The starting design was a nanobody (VHH) modelled against a DUF3168 domain-containing protein, of which the target sequence may be a single domain. All structures and binding outcomes described here came from computation, and none was measured in an experiment.

Target sequence: MFPYAPKVVRDYLAAQTGIRVSGDVPTNRPNPLITVSSVPIGPELEGVKQRILSKRRLIIQCWNTSEVTAGELAEQVRDLLLQAPYEHIGIRRVNIVGEPAKWNEPVTGSPRFQLTVDVLLRAT

Starting nanobody: QVQLVESGGGLVQAGGSLRLSCAASGSSISNYNMGWYRQAPGKQREVVATSASTGFTYYADSVKGRFTISRDNDKNTVDLQMNNLKPEDTADYYCRASIFLRGSRRLIYWGQGTQVTVSS

Modelled complex:
Amino acid sequence: MFPYAPKVVRDYLAAQTGIRVSGDVPTNRPNPLITVSSVPIGPELEGVKQRILSKRRLIIQCWNTSEVTAGELAEQVRDLLLQAPYEHIGIRRVNIVGEPAKWNEPVTGSPRFQLTVDVLLRAT
Amino acid sequence: QVQLVESGGGLVQAGGSLRLSCAASGSSISNYNMGWYRQAPGKQREVVATSASTGFTYYADSVKGRFTISRDNDKNTVDLQMNNLKPEDTADYYCRASIFLRGSRRLIYWGQGTQVTVSS
Repeated sequence: MFPYAPKVVRDYLAAQTGIRVSGDVPTNRPNPLITVSSVPIGPELEGVKQRILSKRRLIIQCWNTSEVTAGELAEQVRDLLLQAPYEHIGIRRVNIVGEPAKWNEPVTGSPRFQLTVDVLLRAT
Repeated sequence: QVQLVESGGGLVQAGGSLRLSCAASGSSISNYNMGWYRQAPGKQREVVATSASTGFTYYADSVKGRFTISRDNDKNTVDLQMNNLKPEDTADYYCRASIFLRGSRRLIYWGQGTQVTVSS
């Protein structure tokens, strides 16, 4: 059985940062905030290893009060995710597929950075 | 620099309770993300619970509802109350303090660990 990848990553980031991590943006958005969601992608990644390992692609958005602090948070998250295989038994590998980039919220202009990662999970 | 000293480990029967304490010195823990981690023989170290300087707490699914982390900034301590203990909770338990610096660097301090054994 494979764990739900966004939950695994949210839990790991919450434990390491002490910052609220959620799947969607709460109605009364806090700062700082990290969100982790699945990316709708084309054909699922497949291979003979599907019984043992699961590969999922996630979008991670980092919110804060300024461009500098949102960017710093995104770099911290990037580093934490690269360390995750050494700190979390269920995470075998993390690849950064989209480096942190400024992506301000289009309606309000709120400072936000986004990165995209592939996570390789072990079966539980 | 922060030094961390754990205490309260020992042998307990399944279903029992134990309280671990982590005393910090050298700096106040008020700005640190404090946590308890554990490592069973032959396994990787894993997070058990964290107490952020912001007031957020995190619990691993395997301990949620049974373990409670509490921080006391005045005493400079972080405790882990462990209830309804199970044999799979047997491990060395470590206190950790972490803080992010400017430039996305992270400082991490570990204690020496305290052994918890839960007999069936």

Residues are numbered sequentially along each chain, not by an antibody scheme. The nanobody sat across a helical stretch of the target, from Lys7 to Thr17, and the loop that follows it. In CDR2, Tyr58 lay against target Asp11 and Ala15, Thr50 against Ala15, Ala52 against Gly18, and Phe56 along Gly18, Ile19 and Arg20. Binder Thr54 and, in CDR1, Asn33 hydrogen-bonded to the target's backbone. From the framework, Val47 touched target Ala15, Tyr37 hydrogen-bonded to Gln16, and Asp61 formed a salt bridge with Lys7, close to the like-charged Asp11.

CDR3 reached a second helical region, where its Phe100 rested on target Gln76 and Leu80, and its Ser104 on Glu75 and Gln76. Binder Arg96 and Arg106 each hydrogen-bonded to target Gln16 and paired with Glu87. This design served as the first lead.

## Mutant 1: F100H

With F100H in CDR3, predicted affinity decreased. Phe100 had covered both Gln76 and Leu80 of the target, whereas histidine kept only Gln76. Its ring is smaller and more polar, and so was probably a poorer partner for the hydrophobic leucine. The starting design remained the current lead.

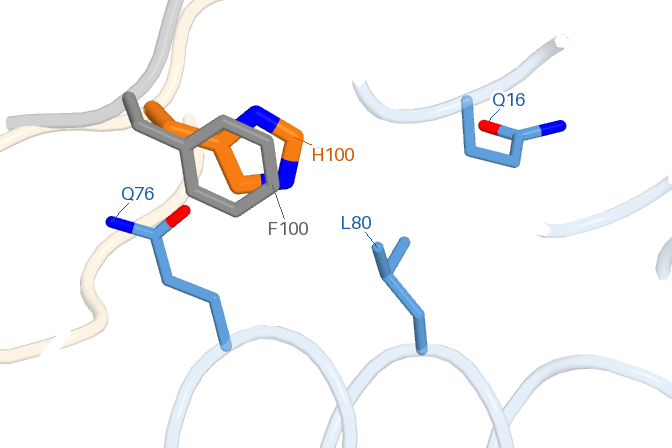
Close-up of F100H with target Gln16, Gln76 and Leu80, showing the old side chain in gray, the new one in orange and the target's residues in blue. Each close-up shows one of several predicted models, with close polar atoms joined by dashes; only those that persist from model to model count as bonds in the text.

## Mutant 2: F100H and R102E

Combining F100H with R102E, also in CDR3, was predicted to impair binding severely. No reliable binding position emerged, so there were no new contacts to inspect. Arg102 had made no consistent contact with the target, yet the loss was larger than with F100H alone. One possible reason is charge: the mutation turned a positive residue negative on a loop facing the target's acidic Glu75 and Asp79. Both mutations were dropped.

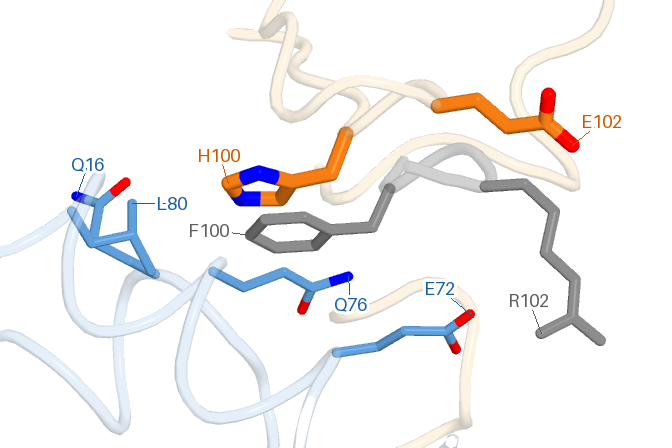
Close-up of F100H and R102E with target Gln16, Glu72, Gln76 and Leu80.

## Mutant 3: F100L and R106K

The CDR3 pair F100L and R106K underperformed by a wide margin in silico, and the nanobody could not be placed with confidence. In the current lead, Phe100 and Arg106 both lay against target Leu80, with the arginine also linking Gln16 and Glu87. Leucine lacks a flat aromatic face, and lysine keeps the charge but not arginine's broad hydrogen-bonding group. Either loss could have mattered, and neither mutation was tested alone or kept.

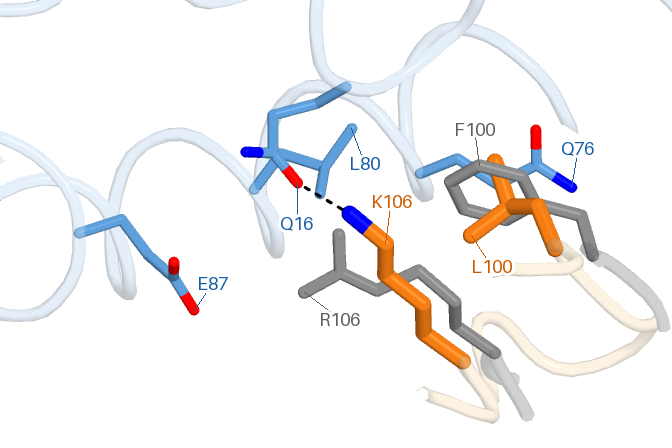
Close-up of F100L and R106K with target Gln16, Gln76, Leu80 and Glu87.

## Mutant 4: N33V and S104H

Predicted affinity increased when N33V in CDR1 was paired with S104H in CDR3. Valine gave up Asn33's hydrogen bonding to the backbone of target Ala15 and Gln16, and only grazed the stretch from Ala15 to Gly18. His104 stayed against target Glu75, left Gln76 and gained a hydrogen bond to Asp79. A longer side chain able to donate a hydrogen bond plausibly suited this acidic patch, but the credit could not be divided between the mutations. Both were carried into the new lead.

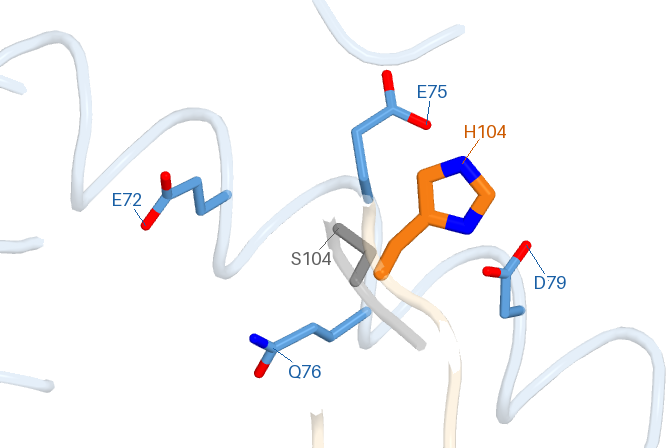
Close-up of S104H with target Glu72, Glu75, Gln76 and Asp79.

## Mutant 5: A52R and Y58L

Together, A52R and Y58L in CDR2 caused a steep decrease in predicted affinity and left no dependable model of the complex. Ala52 had sat directly against target Gly18, where a long, charged arginine may not have fitted. Leucine meanwhile removed the ring that Tyr58 had laid over target Asp11 and Ala15. Crowding and lost packing were both plausible causes, and the current lead stood.

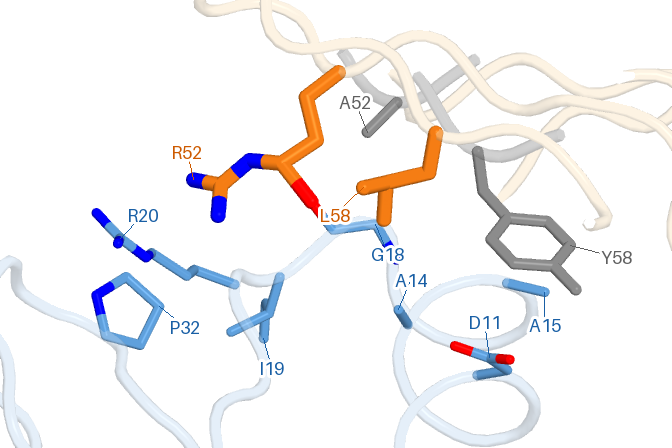
Close-up of A52R and Y58L with target Asp11, Ala14, Ala15, Gly18, Ile19, Arg20 and Pro32.

## Mutant 6: Y58F

Y58F was predicted to improve binding. Phenylalanine retained the tyrosine's contacts with target Asp11 and Ala15 and added Ala14. Alanines leave a shallow, nonpolar surface on a helix, which may suit a flat ring. Farther away, binder Gln44 shifted from target Ile89 to His88, and Arg106 lost its salt bridge with Glu87, so the gain could not be tied firmly to one contact. This mutant became the current lead.

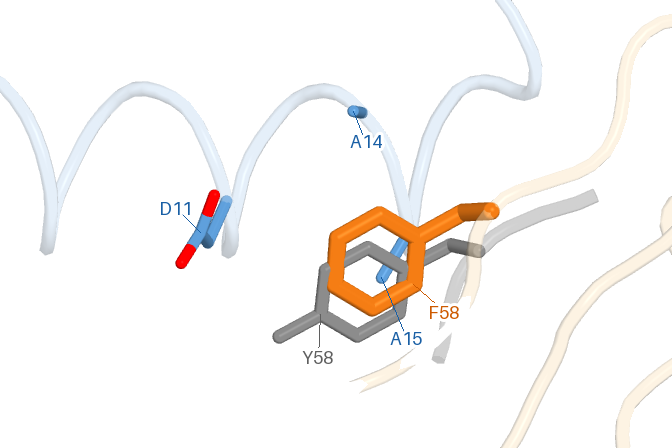
Close-up of Y58F with target Asp11, Ala14 and Ala15.

## Mutant 7: A52G

The A52G mutant outperformed the current lead in silico. Alanine had pressed on target Gly18, while glycine scarcely reached it. Binder Val33 now settled against Gly18, although Phe56 lost a contact with Ala14. Removing the methyl group may have let the binder fit more snugly around this target loop. The mutation was kept, joining N33V, S104H and Y58F.

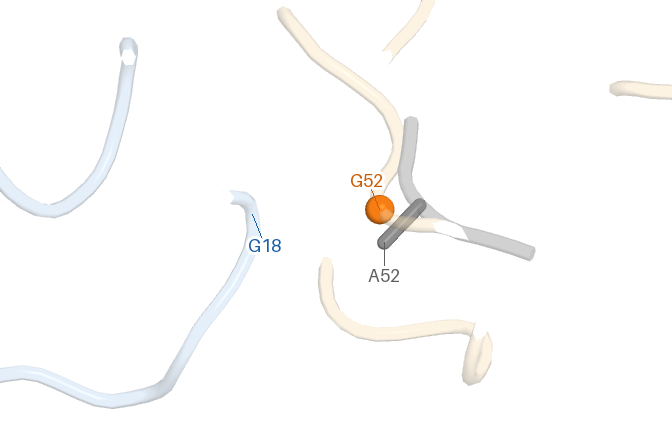
Close-up of A52G with target Gly18.

## Mutant 8: R96L

R96L in CDR3 left predicted affinity essentially unchanged. Arg96 had hydrogen-bonded to target Gln16, and leucine made no lasting contact in its place. That bond was apparently dispensable, perhaps because binder Arg106 also engaged Gln16. With nothing gained, the current lead kept its arginine.

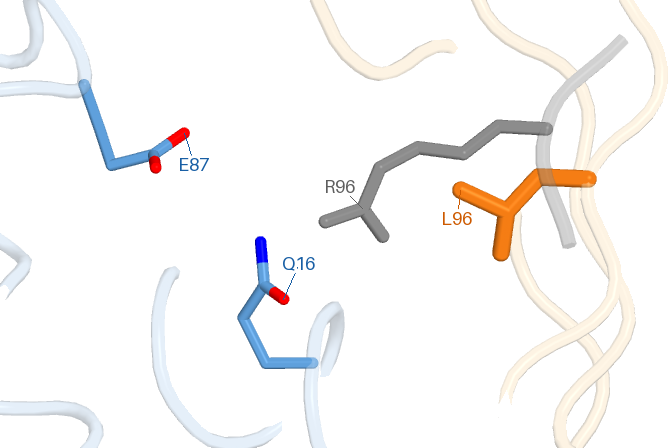
Close-up of R96L with target Gln16 and Glu87.

## Mutant 9: G52L

Predicted affinity decreased sharply with G52L. The nanobody adopted a different pose, in which Leu52 only brushed target Gln16, whereas Gly52 had been beside Gly18. The likeliest reading was that a bulky side chain could not fit in the original arrangement. This agreed with glycine's advantage over alanine and with the poor showing of the mutant carrying Arg52. Glycine stayed.

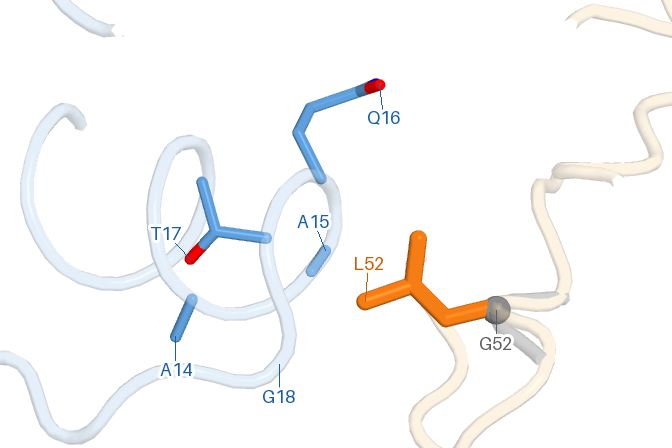
Close-up of G52L with target Ala14, Ala15, Gln16, Thr17 and Gly18, the old binder laid onto the new pose.

## Mutant 10: F58Y

The reversion F58Y performed about as well as the current lead in silico. Tyrosine now covered target Asp11, Ala14 and Ala15, just as phenylalanine did. The earlier advantage of Phe58 therefore did not reappear with Gly52 present, suggesting that the ring's placement mattered more than its hydroxyl group. Phe58 was retained.

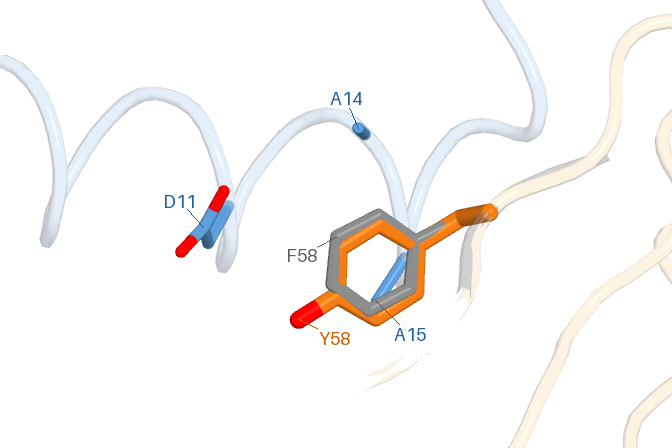
Close-up of F58Y with target Asp11, Ala14 and Ala15.

## Mutant 11: F56L

F56L in CDR2 was predicted neither to improve nor to impair binding appreciably. Leucine held on to target Ile19 and Arg20 but lost Gly18, as did binder Val33. A nonaromatic hydrophobic side chain seemed sufficient here, provided it reached the farther part of the loop. The mutation was not adopted.

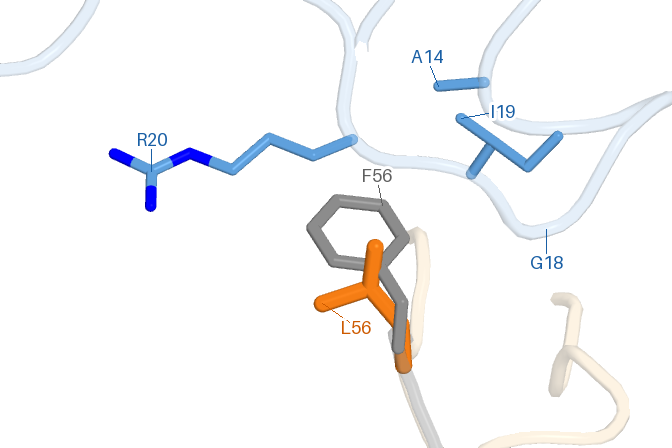
Close-up of F56L with target Ala14, Gly18, Ile19 and Arg20.

## Mutant 12: T50M and F56I

A large decrease in predicted affinity followed T50M and F56I, both in CDR2. Methionine still touched target Ala15 but could not make Thr50's hydrogen bond to its backbone. Ile56 merely skimmed Gly18, Ile19 and Arg20, where phenylalanine had made close contact. Isoleucine branches nearer the backbone than leucine, which may have hindered its reach, while the larger methionine may have crowded the helix. Their separate effects were unknown, and both were discarded.

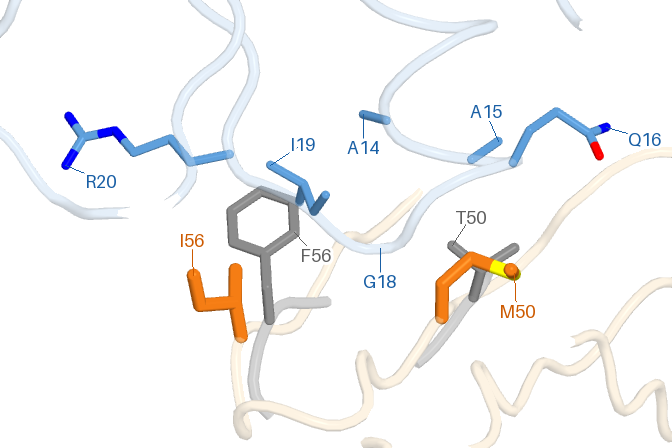
Close-up of T50M and F56I with target Ala14, Ala15, Gln16, Gly18, Ile19 and Arg20.

## Mutant 13: F56L and F58M

The mutant carrying F56L and F58M underperformed the current lead in silico. Leu56 again kept target Ile19 and Arg20, while Met58 touched Asp11 and Ala15 but missed Ala14. Binder Val33 lost Gly18, and Thr50 lost its backbone hydrogen bond. Regained links from binder Tyr37 to target Gln16 and from Arg96 to Glu87 evidently did not compensate. Since F56L alone had been neutral, the cost probably came from F58M, or from losing both rings at once. Neither mutation was kept.

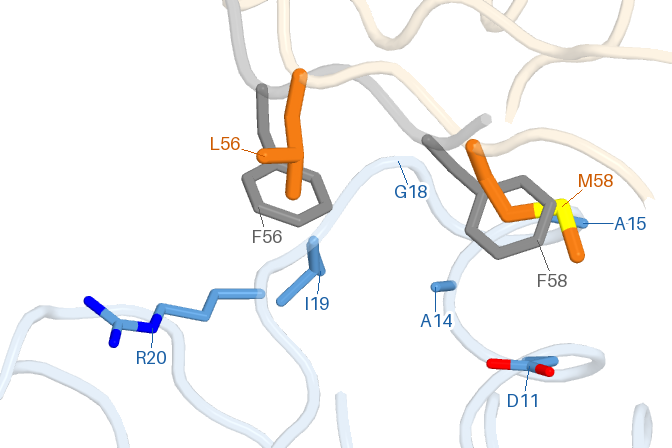
Close-up of F56L and F58M with target Asp11, Ala14, Ala15, Gly18, Ile19 and Arg20.

## Mutant 14: V33L

Predicted affinity held steady with V33L in CDR1. Valine had rested on target Thr17 and Gly18, whereas leucine lay on Gln16 and Thr17, and binder Tyr37 recovered its hydrogen bond to Gln16. The larger side chain appeared to trade one contact for another without net benefit, so Val33 remained.

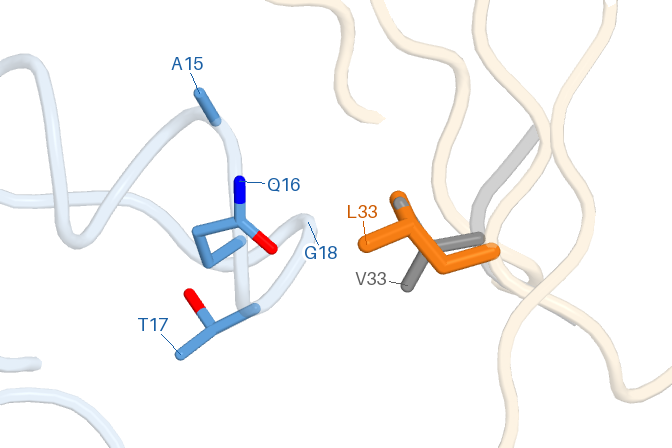
Close-up of V33L with target Ala15, Gln16, Thr17 and Gly18.

## Mutant 15: F100Y

F100Y made no clear difference to predicted binding. Tyrosine preserved the packing on target Gln76 and Leu80 and added a hydrogen bond to Asp79. Such a bond can yield little when both partners must give up water to form it. Set beside F100H, this suggested that covering Leu80 counted for more than adding polarity. The current lead kept Phe100.

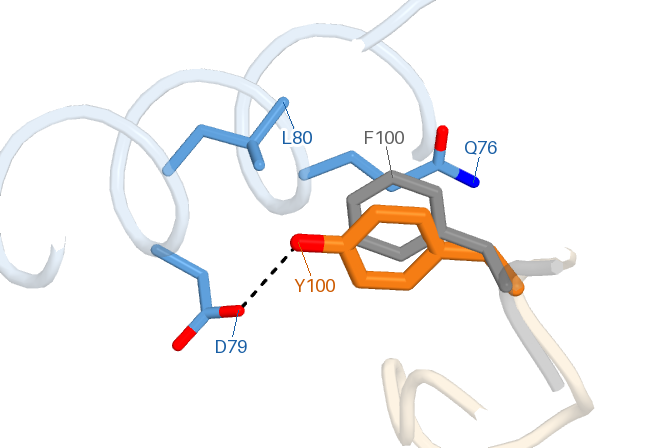
Close-up of F100Y with target Gln76, Asp79 and Leu80.

## Mutant 16: S98V

In silico, S98V in CDR3 was on a par with the current lead. Serine had made only glancing contact with target Gln16, and valine made no persistent contact. Binder Phe100 gained target Thr17 while Val33 lost Gly18. Position 98 seemed to contribute little directly, and the serine stayed.

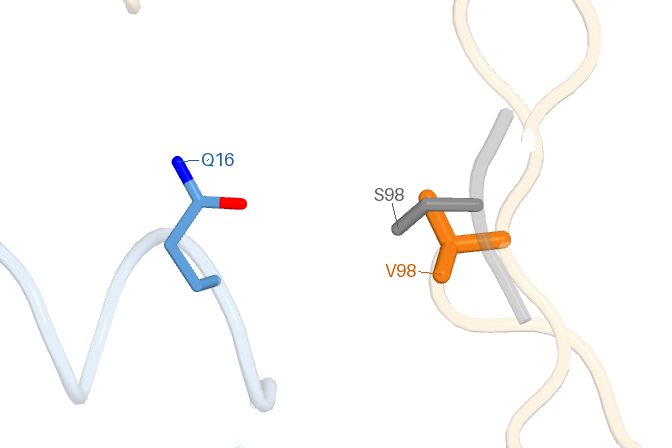
Close-up of S98V with target Gln16.

## Mutant 17: V33P

With V33P, predicted affinity stayed about the same. Proline kept the contact with target Thr17 and lost Gly18. Valine, leucine and proline all reached Thr17, which may explain why they were interchangeable despite their different shapes. The mutation was not carried forward.

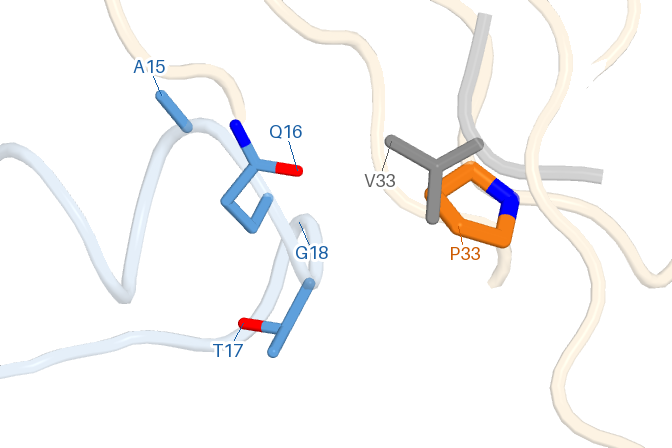
Close-up of V33P with target Ala15, Gln16, Thr17 and Gly18.

## The final design

The best design overall was mutant 7, carrying N33V, A52G, Y58F and S104H. Its predicted affinity was far higher than that of the starting design, and its interface was modelled with confidence. In the final model, binder Arg106 had its salt bridge to target Glu87, while His104 lay against Glu75 without the hydrogen bond to Asp79 seen earlier.

Final nanobody: QVQLVESGGGLVQAGGSLRLSCAASGSSISNYVMGWYRQAPGKQREVVATSGSTGFTFYADSVKGRFTISRDNDKNTVDLQMNNLKPEDTADYYCRASIFLRGHRRLIYWGQGTQVTVSS

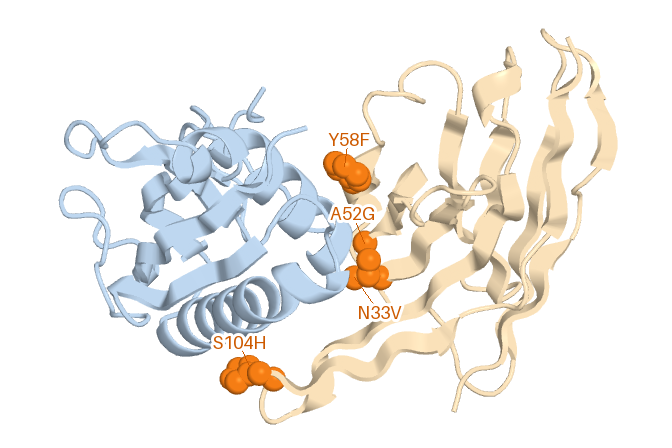
The whole final complex, with the target in pale blue, the binder in pale orange and the side chains that differ from the start as orange spheres.

## What the predictions favored

Along the target's stretch from Asp11 to Arg20, the predictions favored a close, largely nonpolar fit. That meant an aromatic ring at binder position 58 over Asp11, Ala14 and Ala15, glycine at 52 beside Gly18, and phenylalanine or leucine at 56 against Ile19 and Arg20. Position 33 accepted several nonpolar residues against Thr17. Thr50, bonded to the backbone of Ala15, looked worth keeping, although it was never changed alone.

On the other helical region, they favored phenylalanine or tyrosine at binder position 100 over target Gln76 and Leu80. The best design also had His104 by Glu75 and Arg106 linking Gln16, Leu80 and Glu87, though neither was tested in isolation. Binder positions 96 and 98 tolerated the mutations tried.

The predictions argued against bulk at 52, histidine at 100 and giving up the rings at 56 and 58 together. On evidence from double mutants only, they also disfavored a negative charge at 102 and the pairs F100L with R106K and T50M with F56I. Overall, well-placed rings and room for the target's Gly18 loop appeared to matter more to predicted affinity than extra hydrogen bonds.